Mutating a nanobody against a beta/gamma crystallin 'Greek key' protein

The starting design is a 112-residue nanobody (VHH) that sits against its target using all three CDRs and part of the framework. The target is a beta/gamma crystallin 'Greek key' domain-containing protein from the Brucella/Ochrobactrum group.

Target sequence, possibly one domain of the protein: MNRQLLGLSLFFIGSQMACPAVAADRLFAQATETDDELKQLFNQTGDICLHSISHDVQIVVACASMRIYGVALNERDWCYGHRDEPNAQMDWHRCDASSERFSLDKLVDVGM

Starting nanobody: EVQLVESGGGLVQAGGSLRLSCVASGIDSSLLFAAWYRQPPGNERDWVATIKGSRTNYADSVKGRFTVSRDNAKNTLYLQMNSLEPEDTATYYCWDFRSFIWGQGTLVTVSS

Modelled complex:
């Protein structure tokens, strides 16, 4: 009777675990770029975004891409900018409570 | 909420100097990725200079005369403008990449 059936039933019910809200916030969990590739893409799009007249579509795309790569790096625990850091420590670092982060809330601002 | 306030504009004779300031207020604004733009009277907004971390870049028309710098402790971006020419007359804006926010601008008038 009983131990095999009860054990099997409990096994199958275990798949009901709710996904943590933190895990649901990762937009790029399946992306295959390495951290260094993302840093390079961030730098490349930043060079276009921050060095040109911003009304061209190519520049708007570069600025949006730079922000997207920044968010992808934040998801991998890489941050840039630290509220308490001296100017000489401006690079990618492991995120902490004082680290600055990128956001997609104003990616393009299509209200332009 | 992030706000940018430019200051330091004014009337100056050709060959003179001015230092512009852009003060950022609000959470998570460090001006690590920021730029100066200018809009001459009756013309479109033109790129002037960029700061990206510790790196700077300049438009050819201002290279060697203008210097961008940042003071993280004051959350302030500076534009030192030397050897000013009448064609430098414009409203100068700072722009923050993280927030997509522009300042309201500061007018620089260079007289002959």
């Amino acid at each position: 009777m009983n131990r095999q059936l009860l054990g099997l039933s409990l096994f199958f019910i275990g798949s009901q675990m709710a996904c943590p809200a933190v895990a649901a916030d990762r937009l790029f969990a399946q992306a295959t770029e390495t951290d260094d590739e993302l840093k390079q893409l961030f730098n490349q799009t930043g060079d276009i975004c921050l060095h040109s007249i911003s009304h061209d579509v190519q520049i708007v795309v570069a600025c949006a891409s730079m922000r997207i790569y920044g968010v992808a790096l934040n998801e991998r625990d890489w941050c840039y900018g630290h509220r308490d850091e001296p100017n000489a420590q401006m690079d990618w670092h492991r995120c902490d409570a004082s680290s600055e982060r990128f956001s997609l809330d104003k990616l393009v601002d299509v209200g332009m | 909420e992030v706000q940018l306030v430019e200051s330091g504009g004014g009337l100056v004779q050709a060959g003179g100097s001015l230092r512009l300031s852009c003060v950022a207020s609000g959470i998570d604004s460090s001006l690590l990725f920021a730029a100066w733009y200018r809009q001459p009277p009756g013309n479109e907004r033109d790129w002037v200079a960029t700061i990206k971390g510790s790196r700077t870049n300049y438009a050819d028309s201002v290279k060697g005369r203008f210097t961008v710098s940042r003071d993280n402790a004051k959350n302030t971006l500076y534009l030192q403008m030397n050897s000013l020419e009448p064609e430098d007359t414009a409203t100068y804006y700072c722009w923050d990449f993280r927030s997509f926010i522009w300042g309201q601008g500061t007018l620089v008038t260079v007289s002959s």

Numbering runs sequentially along each chain rather than following an antibody scheme. The binder's F33, W95 and F97 cover a largely hydrophobic patch that includes target F42, C49, L50, M66, Y80 and F102. Around it, the binder's D28, K52 and R98 form salt bridges with target R83, D47 and E100, respectively.

All structures and binding outcomes here are computational estimates, and none has been measured. Every mutation is in the binder, and each variant is built on and compared with the reference, meaning the best design up to that point.

1. G53D gives a side chain to a CDR2 glycine that grazes target Y80 and M90. It is predicted to be severely damaging, and the starting design remains the reference. The variant cannot be placed reliably on the target. Possibly there is no room for aspartate, or the turn needs the backbone freedom of glycine.

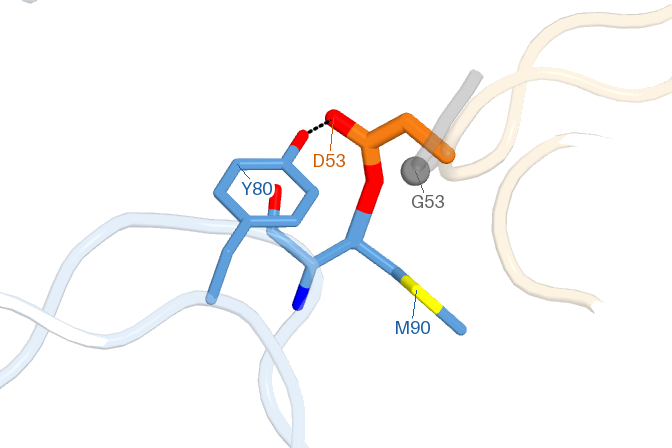
G53D beside target Y80 and M90, with the old residue in gray, the new side chain in orange and target residues in blue. Throughout, dashed lines are the polar contacts of just the one model drawn; the description keeps to bonds found in a majority of the models.

2. S29T adds a methyl group to a CDR1 serine in marginal contact with target R83 and E100. The prediction is that this is highly damaging. No dependable binding pose emerges, so contacts cannot explain why such a small change costs so much.

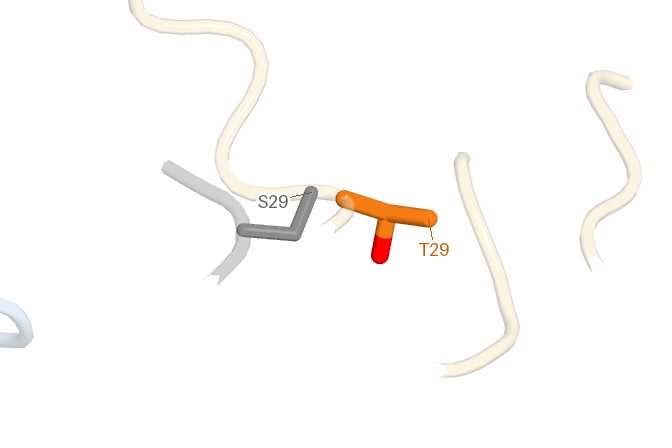
S29T, with no target residue near enough to be drawn.

3. D28P+F97R replaces the CDR1 aspartate paired with target R83 and the CDR3 ring lying against target C49, C63, M66, R67 and F102. Together they are predicted to be severely damaging, and the pose becomes uncertain. A charge in a hydrophobic pocket is a plausible cause, but so is a proline constraining CDR1.

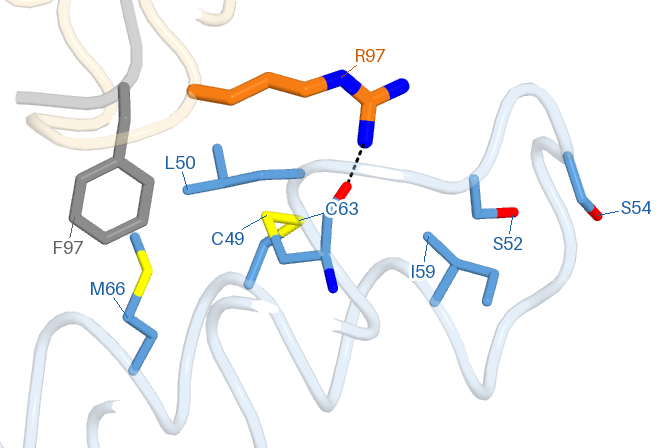
F97R among target C49, L50, S52, S54, I59, C63 and M66.

4. F97M changes only that ring, which also has a backbone hydrogen bond to target R67. Methionine is predicted to be very damaging, again with no trustworthy pose. Hydrophobicity alone seems insufficient here, and the pocket probably favors a flat, rigid aromatic group.

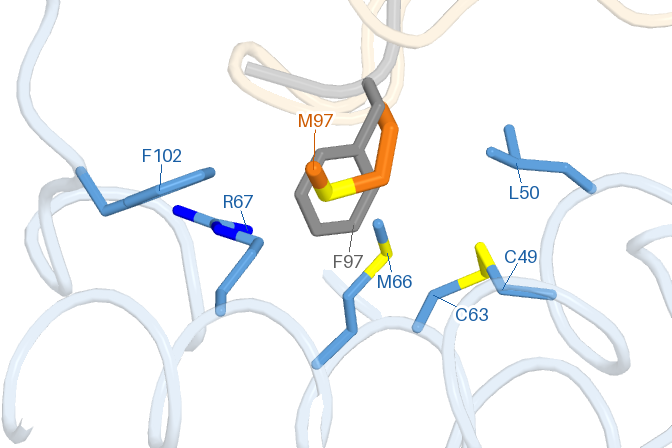
F97M with target C49, L50, C63, M66, R67 and F102.

5. L32H+W95M alters a CDR1 leucine resting on target Y80 and M90 and a CDR3 tryptophan resting on target L50. The pair is predicted to be damaging and is dropped. Its placement is unreliable. Either added polarity at position 32 or the loss of the broad ring at 95 could be responsible.

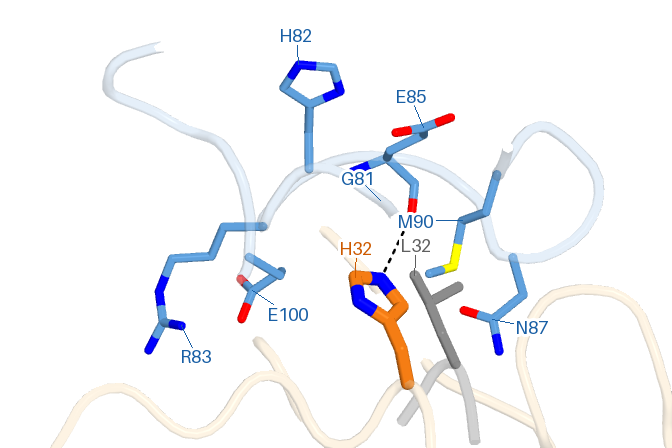
L32H near target G81, H82, R83, E85, N87, M90 and E100.

6. L32M swaps the same leucine, on target Y80 and M90, for a longer, unbranched side chain. This is predicted to be advantageous, and the variant becomes the reference. M32 keeps both contacts and reaches target G81, H82 and E100, suggesting a better fit to this surface. Elsewhere, the binder's S29 and G53 gain backbone hydrogen bonds to target R83 and N87, and its S54 meets target A88. The D28 salt bridge is lost, as is a hydrogen bond from K52 to target N43.

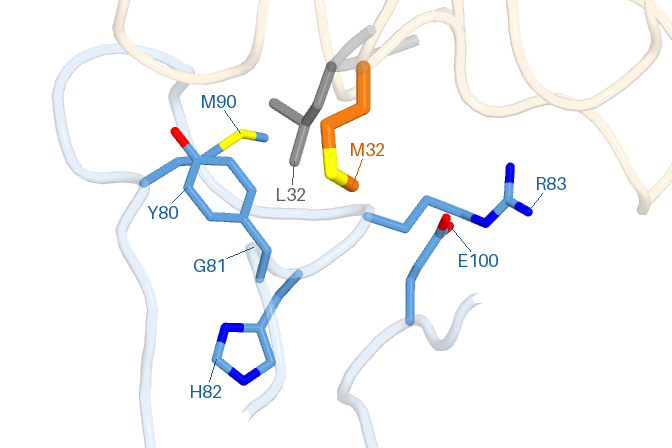
L32M with target Y80, G81, H82, R83, M90 and E100.

7. T50M replaces a CDR2 threonine that touches target L50 and H51 and hydrogen bonds to the backbone of the former. It is predicted to be tolerated, with no gain, so the reference stays. M50 touches only target L50, and the binder's N57 loses its hold on target H51. New contacts from K52 to target N43 and M66 may compensate.

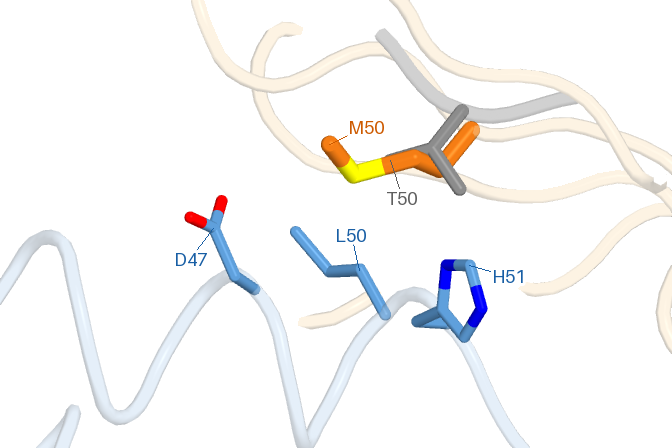
T50M beside target D47, L50 and H51.

8. I27Y changes a CDR1 residue whose backbone hydrogen bonds to target R83. Tyrosine is predicted to be tolerated but neutral, and is not kept. It makes no lasting target contact, and the bond from S29 to target R83 also disappears, so these two bonds appear dispensable.

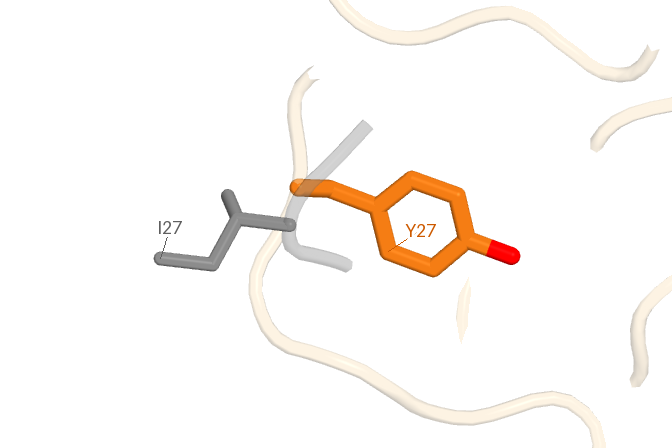
I27Y, with no target residue within drawing distance.

9. S30A removes the hydroxyl from a CDR1 serine that brushes target R83 and E100. The mutation is predicted to be damaging. A30 has no persistent contact, and backbone hydrogen bonds vanish from I27 and S29 to target R83 and from G53 to target N87, despite some gains elsewhere. A polar side chain here may help hold the neighboring loops in position.

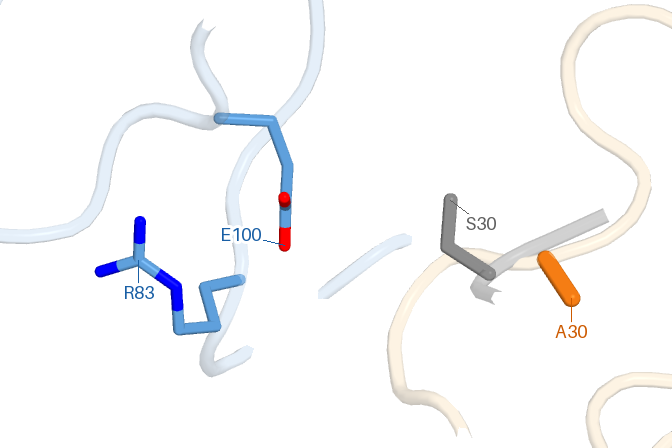
S30A near target R83 and E100.

10. N57G removes a CDR2 side chain that lies against target H51 and hydrogen bonds to it. The loss is predicted to be tolerated, with essentially no change, and is not carried forward. Glycine hardly reaches target H51, which suggests that this interaction contributes little.

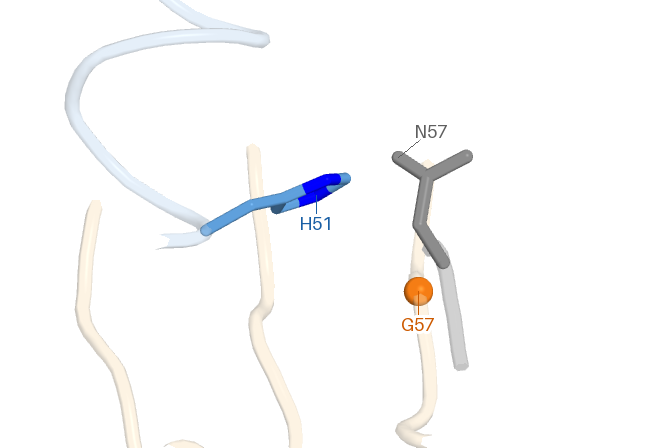
N57G next to target H51.

11. S30D+F100W changes the serine near target R83 and E100, along with a CDR3 phenylalanine spread over target R67 and K106 through D109. The combination is predicted to be tolerated without benefit, leaving the reference unchanged. W100 adds a contact with target C63 and a hydrogen bond to the backbone of target K106, while D30 sits near the like charge of target E100. A gain and a penalty may cancel, or both mutations may matter little.

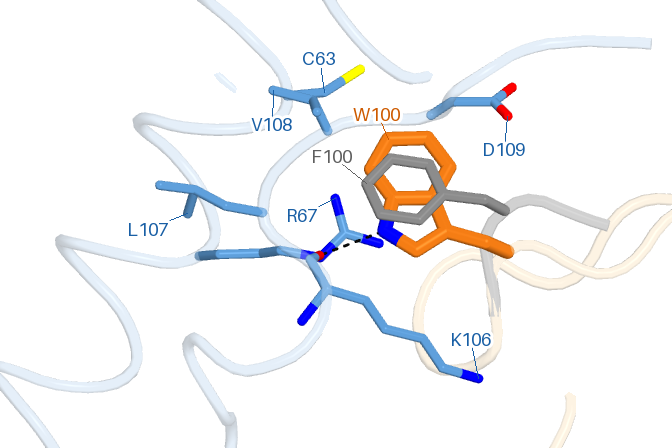
F100W with target C63, R67, K106, L107, V108 and D109.

12. R98M+F100D replaces that same phenylalanine and a CDR3 arginine that, in the reference, hydrogen bonds to the backbone of target R101. This pair is predicted to be advantageous and joins L32M in the new reference. M98 rests on target F102, D100 touches only target K106, and the binder's S99 gains a backbone hydrogen bond to that lysine. Methionine plausibly suits the aromatic neighbor and aspartate the positive one, though neither can be credited alone.

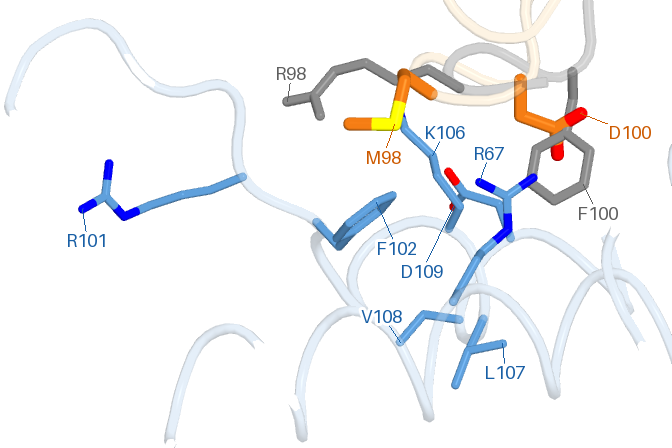
R98M+F100D with target R67, R101, F102 and K106 through D109.

13. D100L puts a hydrophobic residue in place of the aspartate beside target K106. Leucine is predicted to be damaging, so D100 stays. L100 touches more of the target, adding V108 and D109, and M98 gains a backbone hydrogen bond to target R67. A negative charge near the lysine may be worth more than extra hydrophobic coverage.

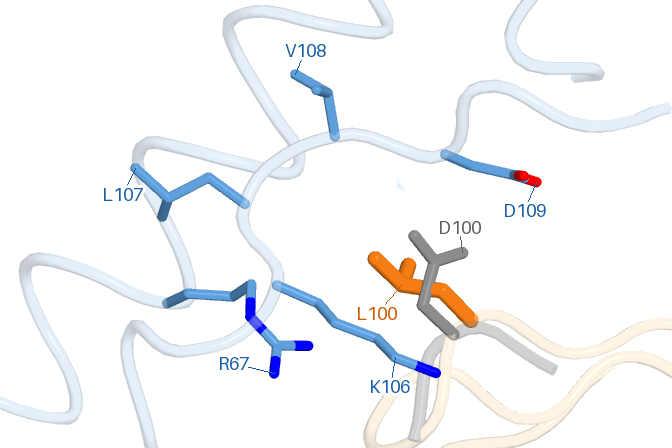
D100L near target R67, K106, L107, V108 and D109.

14. M32L restores the original leucine where methionine now contacts target Y80, G81, M90 and E100. The reversal is predicted to be damaging. L32 retains only target G81 and M90, while the binder's I51 and G53 lose contacts with target N87 and its R70 loses a hydrogen bond to target E85. Methionine's reach probably helps seat this whole side of the interface.

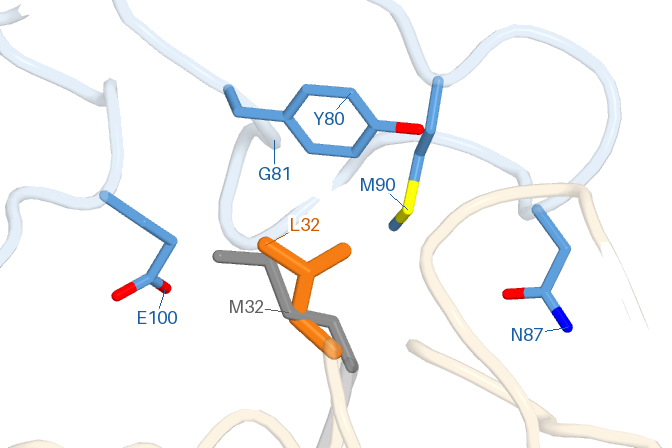
M32L with target Y80, G81, N87, M90 and E100.

15. S99A trims the CDR3 serine whose backbone bonds to target K106. Alanine is predicted to be tolerated, on a par with the reference, and is not adopted. Only a faint contact with the lysine remains, so neither the hydroxyl nor that bond seems essential.

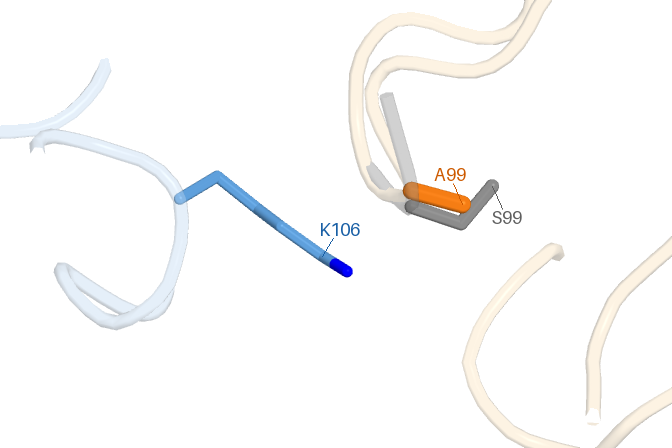
S99A beside target K106.

16. S54E puts a longer, charged side chain where a CDR2 serine meets target A88. This variant is predicted to be damaging. E54 contacts target M90 instead, and the links from I51, G53 and R70 to target N87 and E85 are lost, as in variant 14. The larger residue may push CDR2 away from this stretch.

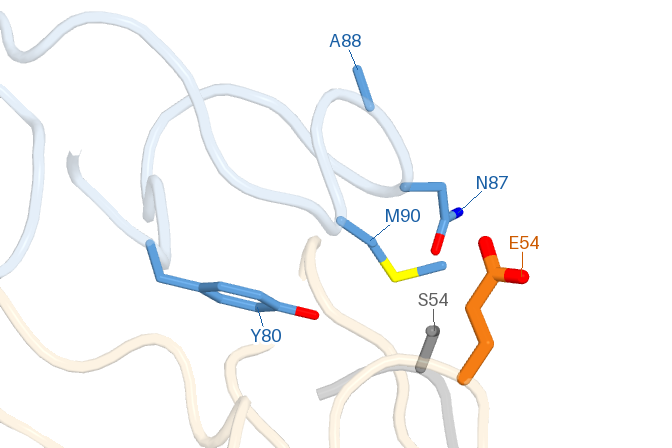
S54E among target Y80, N87, A88 and M90.

17. I51V shortens a CDR2 isoleucine that leans on target N87. It is predicted to be tolerated, making no real difference, and the reference keeps I51. Valine only skims target N87, so losing this packing alone is unlikely to explain variants 14 and 16.

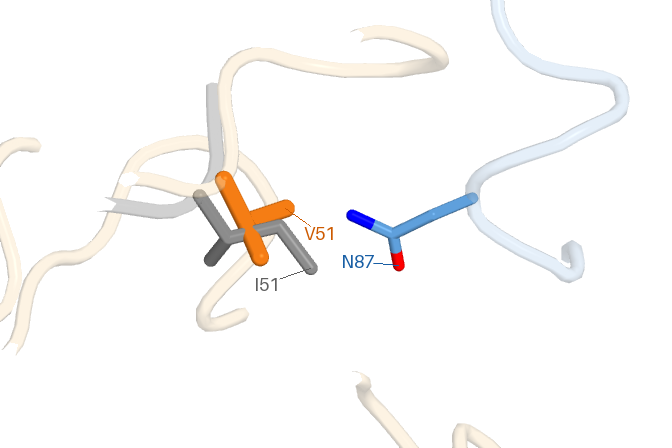
I51V next to target N87.

18. T50N+K52A changes the threonine on target L50 and H51, plus the CDR2 lysine that pairs with target D47 and lies along target L50. The double mutation is predicted to be tolerated with no net effect, and is not kept. N50 preserves the hydrogen bond to the backbone of target L50. A52 makes little contact, and M32, F33 and F97 lose some packing. The lysine's salt bridge appears unnecessary, unless N50 makes up for it.

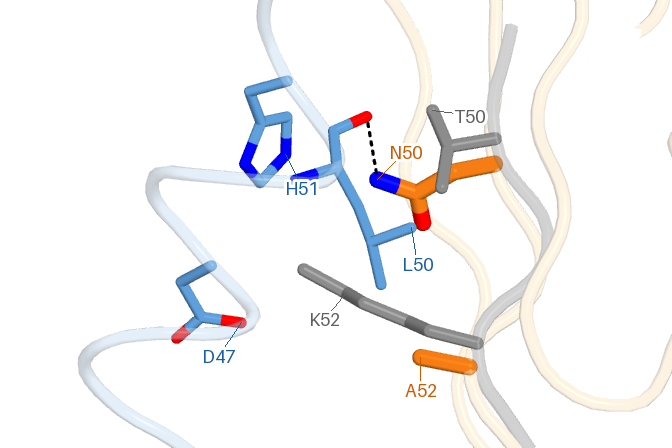
T50N+K52A with target D47, L50 and H51.

19. K52F exchanges that lysine, with its contacts to target D47 and L50, for an aromatic ring. Phenylalanine is predicted to be advantageous, and this variant becomes the reference. F52 settles against target F42, G46, L50 and M66, although F97 loses contact with target L50. Covering more of the hydrophobic patch probably outweighs the lost salt bridge.

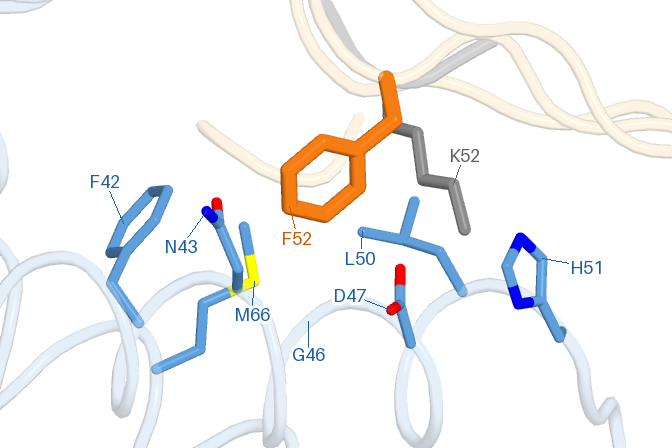
K52F among target F42, N43, G46, D47, L50, H51 and M66.

The best design overall is L32M+K52F+R98M+F100D. It is predicted to be a large improvement on the start, and its interface is modelled with confidence.

Final nanobody: EVQLVESGGGLVQAGGSLRLSCVASGIDSSLMFAAWYRQPPGNERDWVATIFGSRTNYADSVKGRFTVSRDNAKNTLYLQMNSLEPEDTATYYCWDFMSDIWGQGTLVTVSS

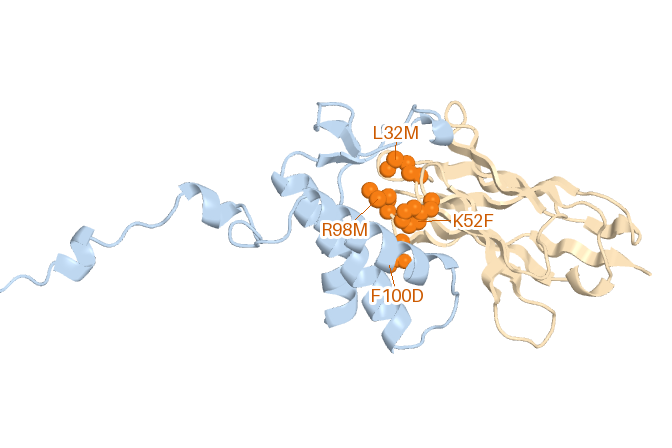
The whole final complex, with the target in pale blue, the binder in pale orange and the side chains that differ from the start as orange spheres.

For this target, the predictions favor aromatic coverage of its patch around F42, C49, L50, M66 and F102, supplied by the binder's F33, F52, W95 and F97. The evidence is direct for positions 52 and 97, while the case for 33 and 95 rests mainly on modelled contacts. They also favor methionine at binder position 32, reaching target G81, M90 and E100, and the pairing of M98 on target F102 with an acidic D100 by target K106.

Small residues are preferred at binder positions 53 and 54, and a polar one at 30. The backbone hydrogen bond from G53 to target N87 looks worth preserving, since it appears with L32M and disappears in several damaging variants. The predictions argue against acidic residues at 53 or 54, threonine at 29, alanine at 30, leucine at 32 or 100, and giving up the ring at 97.